# Designing a minibinder for a Streptomyces CPCC domain protein

The target is a cysteine-rich CPCC domain-containing protein from Streptomyces, and the sequence used here may be a single domain of it.

Target sequence: MEEEEEETETVCRVCGFDGPVVWEGGWPTEDICPCCGNESDISDSSVTGVRVYRGYWVANGAPWRDGLEERRQRAAGWDLLRQMANIPPQWR

The binding site lies mainly on two helical stretches of the target. An 88-residue minibinder faces them with its first two helices.

Starting binder sequence: LQGILHLAYRTDEHLERVEAGHFSRTEHETLLIAIDSLIRAIEMNYRKSGMKAYRFIAMQLKKAKRALQNLDRKEVARIIKKLEKVIN

Co-folded model of the target and the binder:
């Protein structure tokens, strides 16, 4: 049986970080966003859930879950608002 | 809660640049997204706890959203002062 390549989502629905595969062909993966810490299908299967999680994350100062990745991104000129601009329109 | 103040300061900085003639559509829309998410999270905490501080913060955030939509930097500055007293 030939396996079909499916479209993947590498941009976090919550914070806009472009990294791990978070959704494949409409299905969540087990990956955790290294920035906001969102796990696919925990709070990001609906717009309401995404917005609430994002609100908590922002209220806490938009902390990075992965300190090593934070260091890399900040060295490359990371900006919160520029990253959040990557949030797919349907998840805004 | 310090993230709320940080976002409010970013809003003021954005409006400062607008006053200098530099409107960034990306920053404007992204700030609105962030403020909306804050309102939803704070309202949820108010529903769970009943604490009046959360109701007050949500009210100020709603005013901040409207002020940003109207490019009213003076109102944002007043809101920042009120939030600083509650959060600090």
């Amino acid at each position: 049986m030939e396996e079909e390549e499916e479209e993947t989502e590498t941009v976090c629905r919550v914070c806009g970080f472009d990294g791990p595969v978070v959704w494949e062909g409409g299905w969540p993966t087990e990956d955790i966003c290294p920035c906001c810490g969102n796990e696919s299908d925990i709070s990001d299967s609906s717009v309401t859930g995404v917005r609430v999680y994002r609100g908590y994350w922002v209220a806490n100062g938009a902390p990075w879950r992965d300190g090593l990745e934070e260091r890399r991104q900040r060295a490359a000129g990371w900006d919160l608002l520029r990253q959040m601009a990557n949030i797919p329109p349907q998840w805004r | 809660l310090q993230g709320i103040l940080h976002l409010a300061y970013r809003t003021d900085e954005h409006l400062e640049r607008v006053e200098a003639g530099h409107f960034s559509r990306t920053e404007h829309e992204t700030l609105l997204i962030a403020i909306d998410s804050l309102i939803r999270a704070i309202e949820m905490n108010y529903r769970k706890s009943g604490m009046k501080a959360y109701r007050f913060i949500a009210m100020q955030l709603k005013k901040a959203k409207r002020a940003l939509q109207n490019l009213d930097r003076k109102e944002v500055a007043r809101i920042i002062k009120k939030l600083e007293k509650v959060i600090n």

One target stretch presents Arg51, Val52, Arg54, Gly55, Tyr56, Val58 and Ala59, and the other presents Leu80, Leu81, Met84 and Ala85. The target's loops add Gly61, Asp79 and Arg92.

Every structure and binding effect described here is predicted by computation, not measured. Each variant is made from the running best, initially the starting binder, and compared with it.

## The first helix and its surroundings

Q: Binder Arg10 forms a salt bridge with target Asp79 and rests against target Leu81. What does p.Arg10Gln do?

A: The modelled interaction gets much weaker, and the binder can no longer be placed reliably. Glutamine is shorter and uncharged, so loss of the salt bridge is a likely cause.

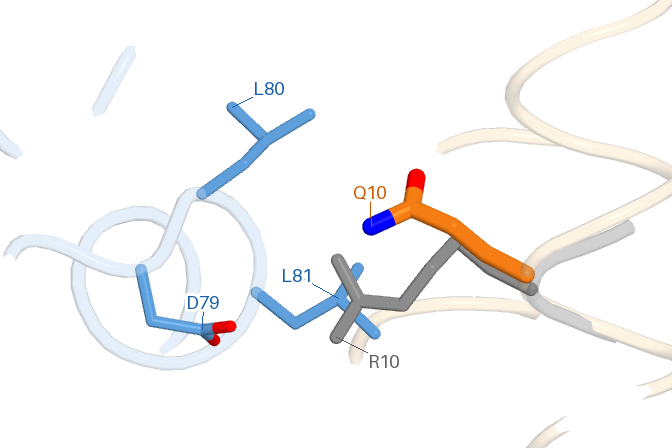
Binder change p.Arg10Gln, with the old side chain in gray, the new one in orange, and target Asp79, Leu80 and Leu81 in blue. Dashes in these pictures mark polar contacts in a single prediction; some don't hold up in repeat predictions, and the text doesn't count them.

Q: Binder Gly3 makes a backbone-to-backbone hydrogen bond with target Ala59. What follows from p.Gly3Asp?

A: A far weaker modelled interaction results, with no dependable bound arrangement. Having no side chain, glycine probably lets the backbones approach in a way that aspartate obstructs.

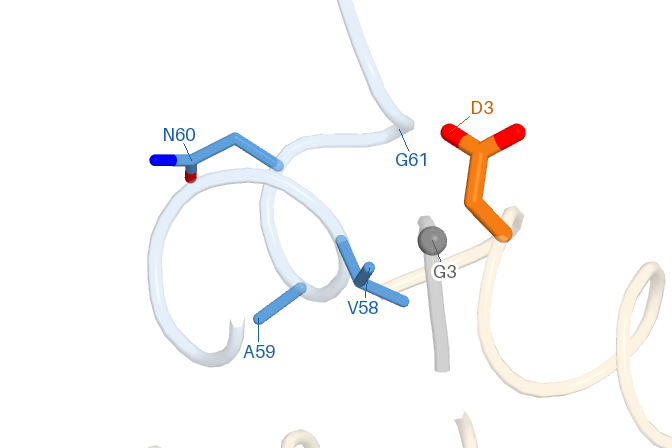
Binder change p.Gly3Asp with target Val58, Ala59, Asn60 and Gly61.

Q: Glu27, on the binder's second helix, only grazes target Leu81. How does p.Glu27Asp fare?

A: The modelled interaction stays about the same, and the change is not kept. Aspartate settles against Leu81, but it keeps the same charge and probably offers little nonpolar surface to bury.

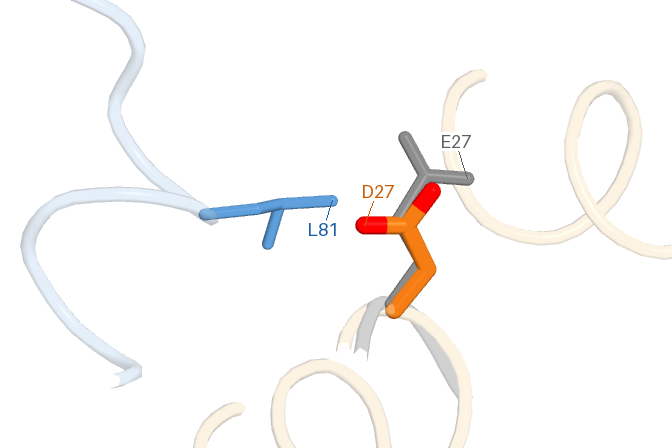
Binder change p.Glu27Asp beside target Leu81.

Q: Binder Gly3 bonds to the backbone of target Ala59, while binder Leu7 just reaches target Val58. What happens with p.Gly3Leu and p.Leu7Phe together?

A: The pair greatly weakens the modelled interaction, and no trustworthy placement emerges. Both changes add bulk and may crowd the interface, although their effects cannot be separated.

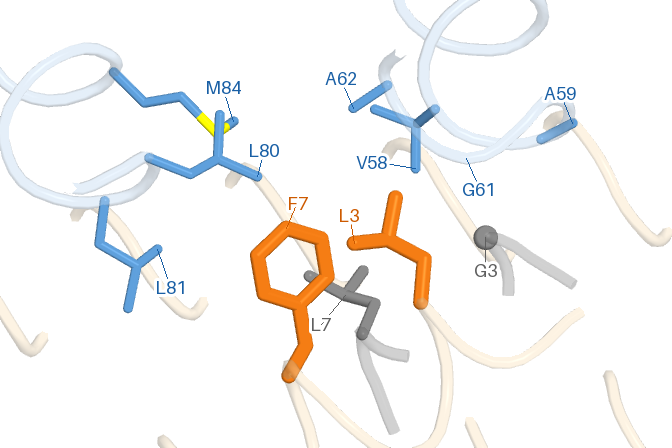
Binder changes p.Gly3Leu and p.Leu7Phe among target residues including Val58, Ala59, Leu81 and Met84.

Q: What if p.Arg10Tyr puts an aromatic ring where the binder's arginine meets target Asp79 and Leu81?

A: The modelled interaction becomes much weaker, leaving the binder's position uncertain. Tyrosine could in principle cover a leucine, but like glutamine it lacks the positive charge that Asp79 seems to favor.

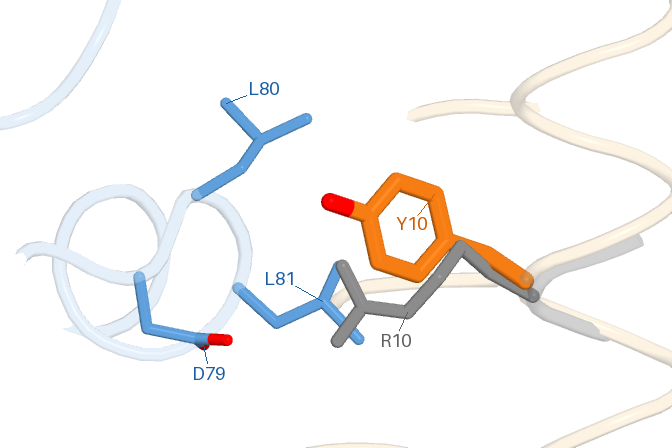
Binder change p.Arg10Tyr with target Asp79, Leu80 and Leu81.

## Around the target's Val58, Leu81 and Met84

Q: Binder Ile33 lies against target Arg54 and Arg92, and binder Arg40 touches the like-charged target Arg51. What comes of combining p.Ile33Gln with p.Arg40Tyr?

A: The modelled interaction gets weaker. Gln33 keeps contact with Arg92 but leaves Arg54, Tyr40 still touches Arg51, and binder Ser37 loses its hydrogen bond to the Arg51 backbone. These losses may outweigh any relief of charge repulsion, but neither change can be blamed alone.

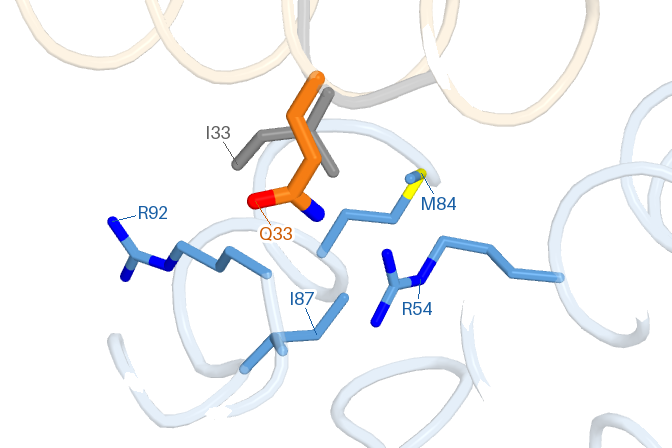
Binder change p.Ile33Gln with target Arg54, Met84, Ile87 and Arg92.

Q: Binder Leu31 sits against target Leu81. What is the effect of p.Leu31Gln?

A: This variant has a far weaker modelled interaction and no well-defined bound position. A polar amide is probably a poor substitute in a leucine-to-leucine contact, where it would give up water without gaining a hydrogen-bond partner.

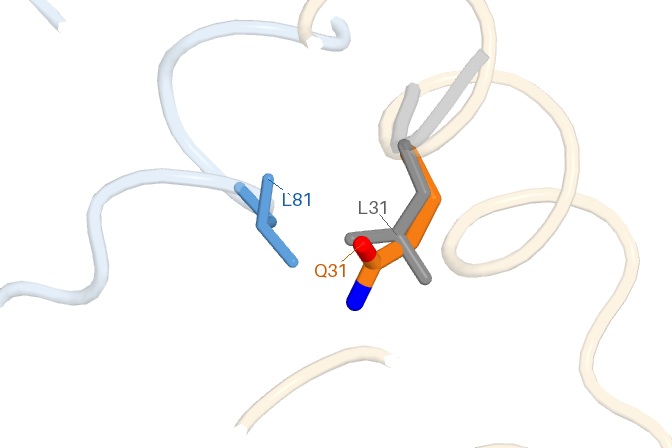
Binder change p.Leu31Gln beside target Leu81.

Q: The binder's small Ala34 touches target Met84. How does p.Ala34Ile compare?

A: The modelled interaction is essentially unchanged, so alanine stays. Ile34 reaches target Val58 as well as Met84, and binder Leu38 gains contact with target Gly55. There seems to be room for a larger nonpolar group, with no evident reward for filling it.

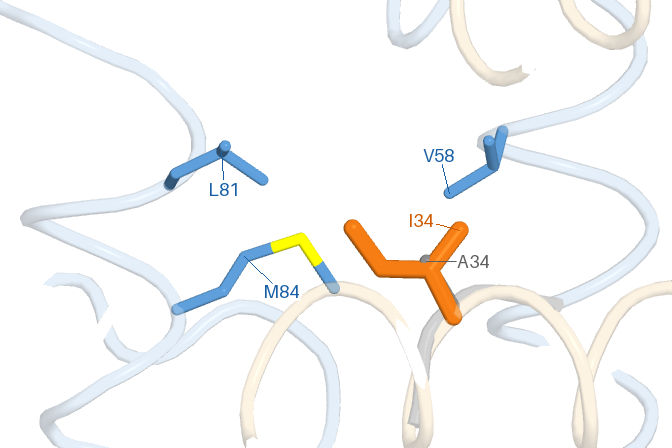
Binder change p.Ala34Ile with target Val58, Leu81 and Met84.

Q: Binder Leu7 brushes target Val58, and binder Ile33 contacts target Arg54 and Arg92. What do p.Leu7Ile and p.Ile33Thr do together?

A: The modelled interaction gets stronger, and both changes enter the running best. Ile7 now fits against Val58, while Thr33 retains both arginine contacts. Isoleucine's branching may suit Val58, and a smaller, more polar threonine may suit the charged neighbors, but either change could account for the gain.

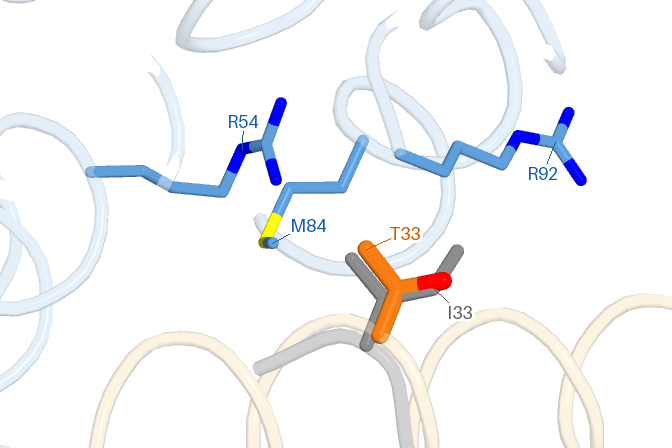
Binder change p.Ile33Thr with target Arg54, Met84 and Arg92.

Q: Binder Ile4 rests on target Ala59. Does p.Ile4Met make a difference?

A: The strength of the modelled interaction hardly moves, and isoleucine is retained. Met4 only skims target Val58 and Ala59, which suggests that snug side-chain contact is not critical here.

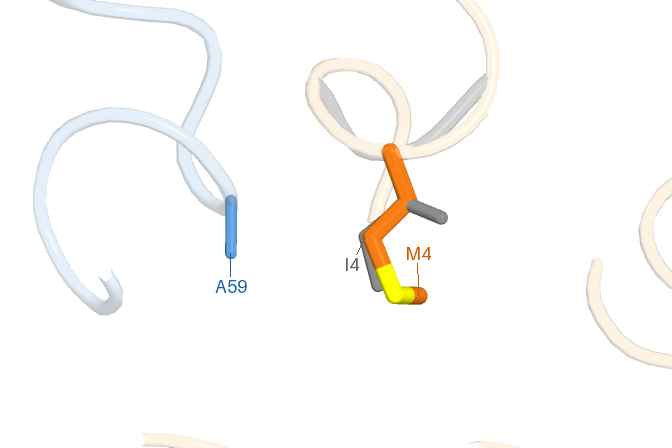
Binder change p.Ile4Met beside target Ala59.

Q: Binder Gly3 bonds to the backbone of target Ala59, and binder Thr30 lies on target Leu81 and Met84. What results from p.Gly3Glu with p.Thr30Val?

A: The modelled interaction weakens sharply, and the complex has no reliable geometry. The earlier aspartate result makes glutamate at position 3 the likelier cause, although valine's part is not isolated.

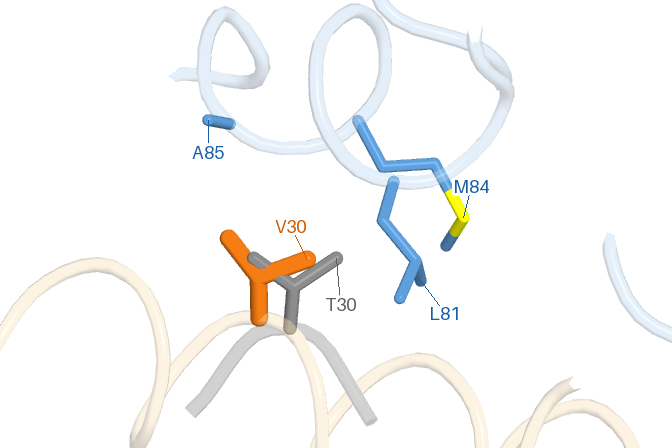
Binder change p.Thr30Val with target Leu81, Met84 and Ala85.

Q: With binder Thr30 still against target Leu81 and Met84, what does p.Thr30Ile do alone?

A: It leaves the modelled interaction about level and is not carried forward. Ile30 keeps both contacts and extends to target Ala85 and Arg92, so the wider contact does not explain the result. Tolerance of this branched, nonpolar residue adds to the suspicion that glutamate caused the previous loss.

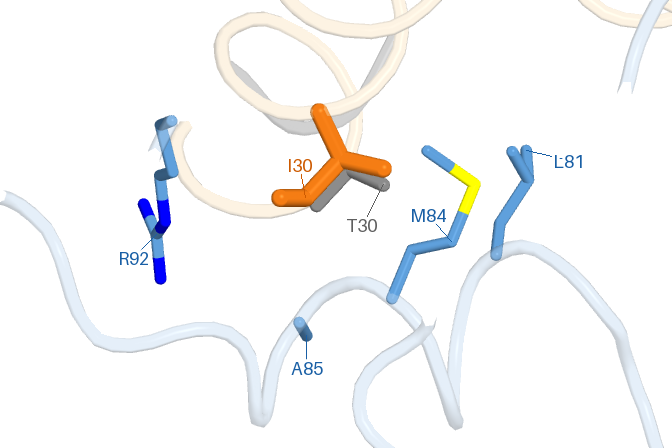
Binder change p.Thr30Ile with target Leu81, Met84, Ala85 and Arg92.

## Along the target helix from Arg51 to Ala59

Q: Binder Arg40 holds its positive charge near target Arg51. What happens with p.Arg40Ala?

A: A stronger modelled interaction makes this variant the running best. Ala40 tucks against target Arg51 and Val52, and binder Leu38 picks up target Gly55. Alanine probably removes repulsion while letting the helices sit closely. The earlier variant containing Tyr40 also removed the charge, so small size may matter too, though that variant carried a second change.

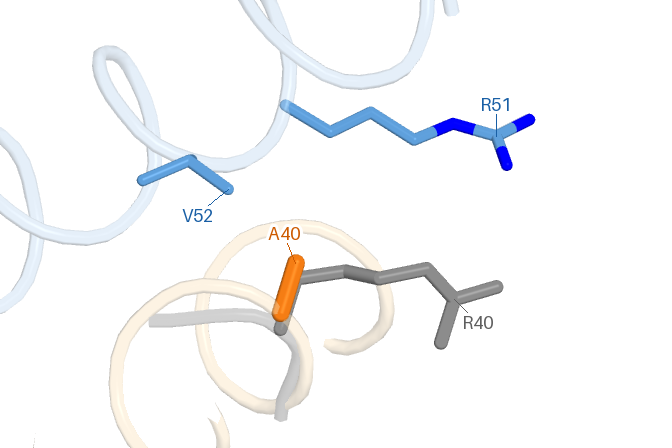
Binder change p.Arg40Ala with target Arg51 and Val52.

Q: Binder Arg10 pairs with target Asp79 and touches Leu81, while binder Met44 spans target Val52 and Tyr56. How does p.Arg10Gln fare alongside p.Met44Val?

A: Together they weaken the modelled interaction. Gln10 keeps Leu81 but loses the salt bridge, and the shorter Val44 keeps Val52 but loses Tyr56. The missing charge is a likely contributor, given the effect of p.Arg10Gln alone, while valine's share remains unknown.

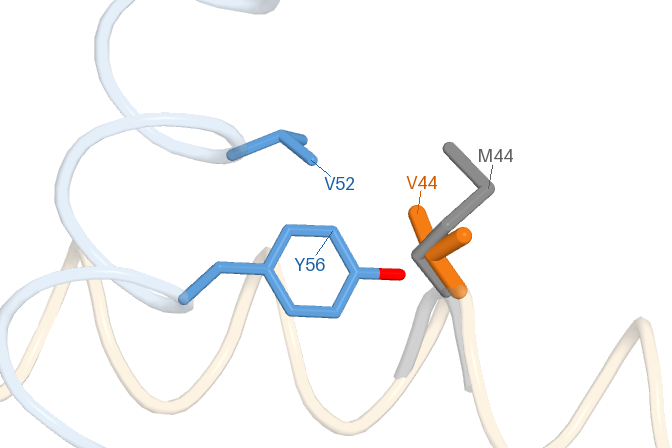
Binder change p.Met44Val with target Val52 and Tyr56.

Q: Binder Ser37 nestles against target Arg51 and Arg54 and hydrogen-bonds to the latter. What does p.Ser37Asp bring?

A: The modelled interaction gets weaker. Asp37 forms a salt bridge with Arg54 but leaves Arg51. Binder Leu38 also parts from target Gly55, and binder Ala40 from target Arg51 and Val52. The larger, charged side chain appears to gain its partner at the expense of the surrounding fit.

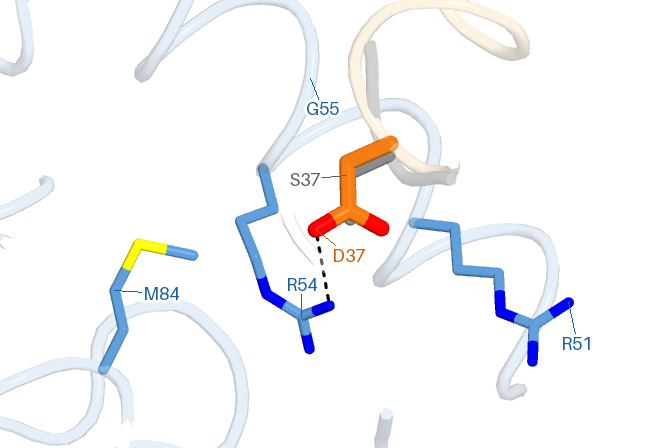
Binder change p.Ser37Asp with target Arg51, Arg54, Gly55 and Met84.

Q: Binder Asn45 lies against target Tyr56 and hydrogen-bonds to it. What is the effect of p.Asn45Ser?

A: The modelled interaction holds roughly steady, and asparagine stays. Ser45 loses the hydrogen bond and scarcely reaches Tyr56, while binder Leu38 loses target Gly55. The bond may be worth little because water can satisfy the same groups.

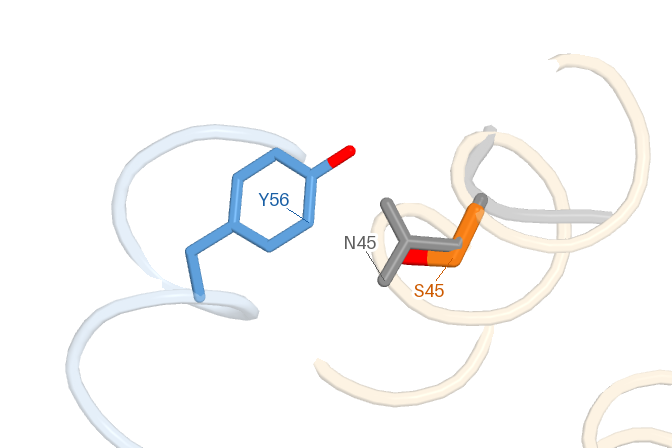
Binder change p.Asn45Ser beside target Tyr56.

Q: Binder Ile42 has no consistent contact with the target. What follows from p.Ile42Met?

A: The modelled interaction strengthens, and the change joins the running best. Met42 makes only glancing contact with target Ala59, too little to explain the gain.

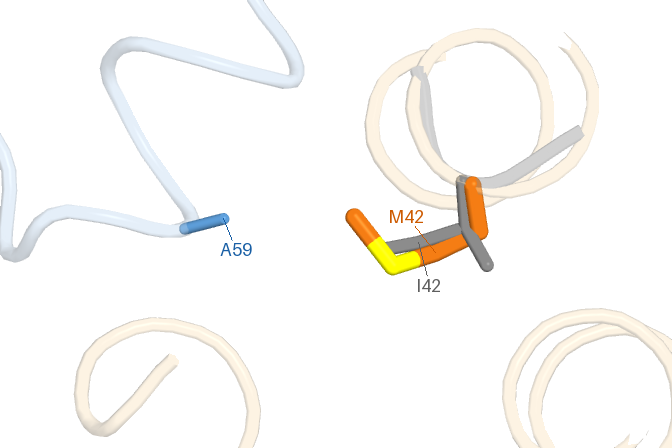
Binder change p.Ile42Met beside target Ala59.

Q: Binder Gly3 still shares a backbone hydrogen bond with target Ala59. How does p.Gly3Ser compare?

A: The modelled interaction is weaker, so glycine remains. Ser3 touches Ala59 and hydrogen-bonds to the backbone of target Gly61, but the original bond is gone. Even a small side chain seems to disturb the backbone pairing, consistent with the variants carrying aspartate, leucine or glutamate here.

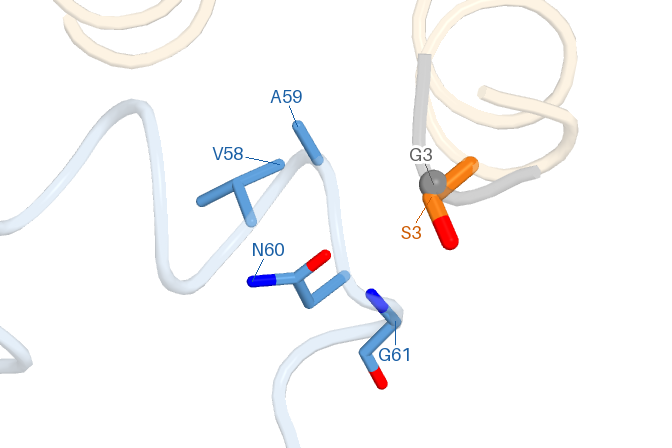
Binder change p.Gly3Ser with target Val58, Ala59, Asn60 and Gly61.

## The whole interface

The best design overall carries p.Leu7Ile, p.Ile33Thr, p.Arg40Ala and p.Ile42Met. Its modelled interaction is much stronger than that of the starting binder, and its interface is predicted with confidence.

Final binder sequence: LQGILHIAYRTDEHLERVEAGHFSRTEHETLLTAIDSLIAAMEMNYRKSGMKAYRFIAMQLKKAKRALQNLDRKEVARIIKKLEKVIN

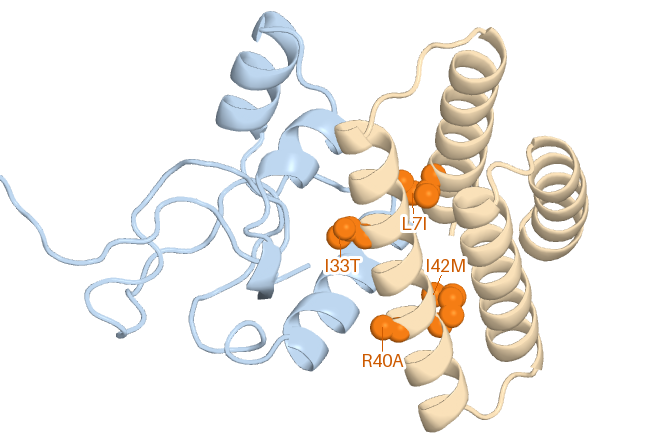
The whole final complex, with the target in pale blue, the binder in pale orange, and side chains that differ from the start as orange spheres.

On the binder's first helix, the predictions favor glycine at position 3 for backbone pairing with target Ala59, and arginine at 10 for the salt bridge to target Asp79. On the second helix, they favor nonpolar leucine at 31 against target Leu81, compact serine at 37 bonding to target Arg54, and small, neutral alanine at 40 beside target Arg51. Binder Ile7 and Thr33 are supported as a pair, and Met42 is favored without a clear structural reason.

Binder Leu38, Ala41 and Met44 supply further nonpolar contact along the target helix, though none is tested alone. Binder positions 4, 27, 30, 34 and 45 each accept an alternative with little predicted effect.

The predictions argue against adding a side chain at binder position 3, removing the charge at 10, making 31 polar, or leaving a positive charge at 40. At 37, they favor preserving the close fit between the helices over gaining a salt bridge that disturbs it.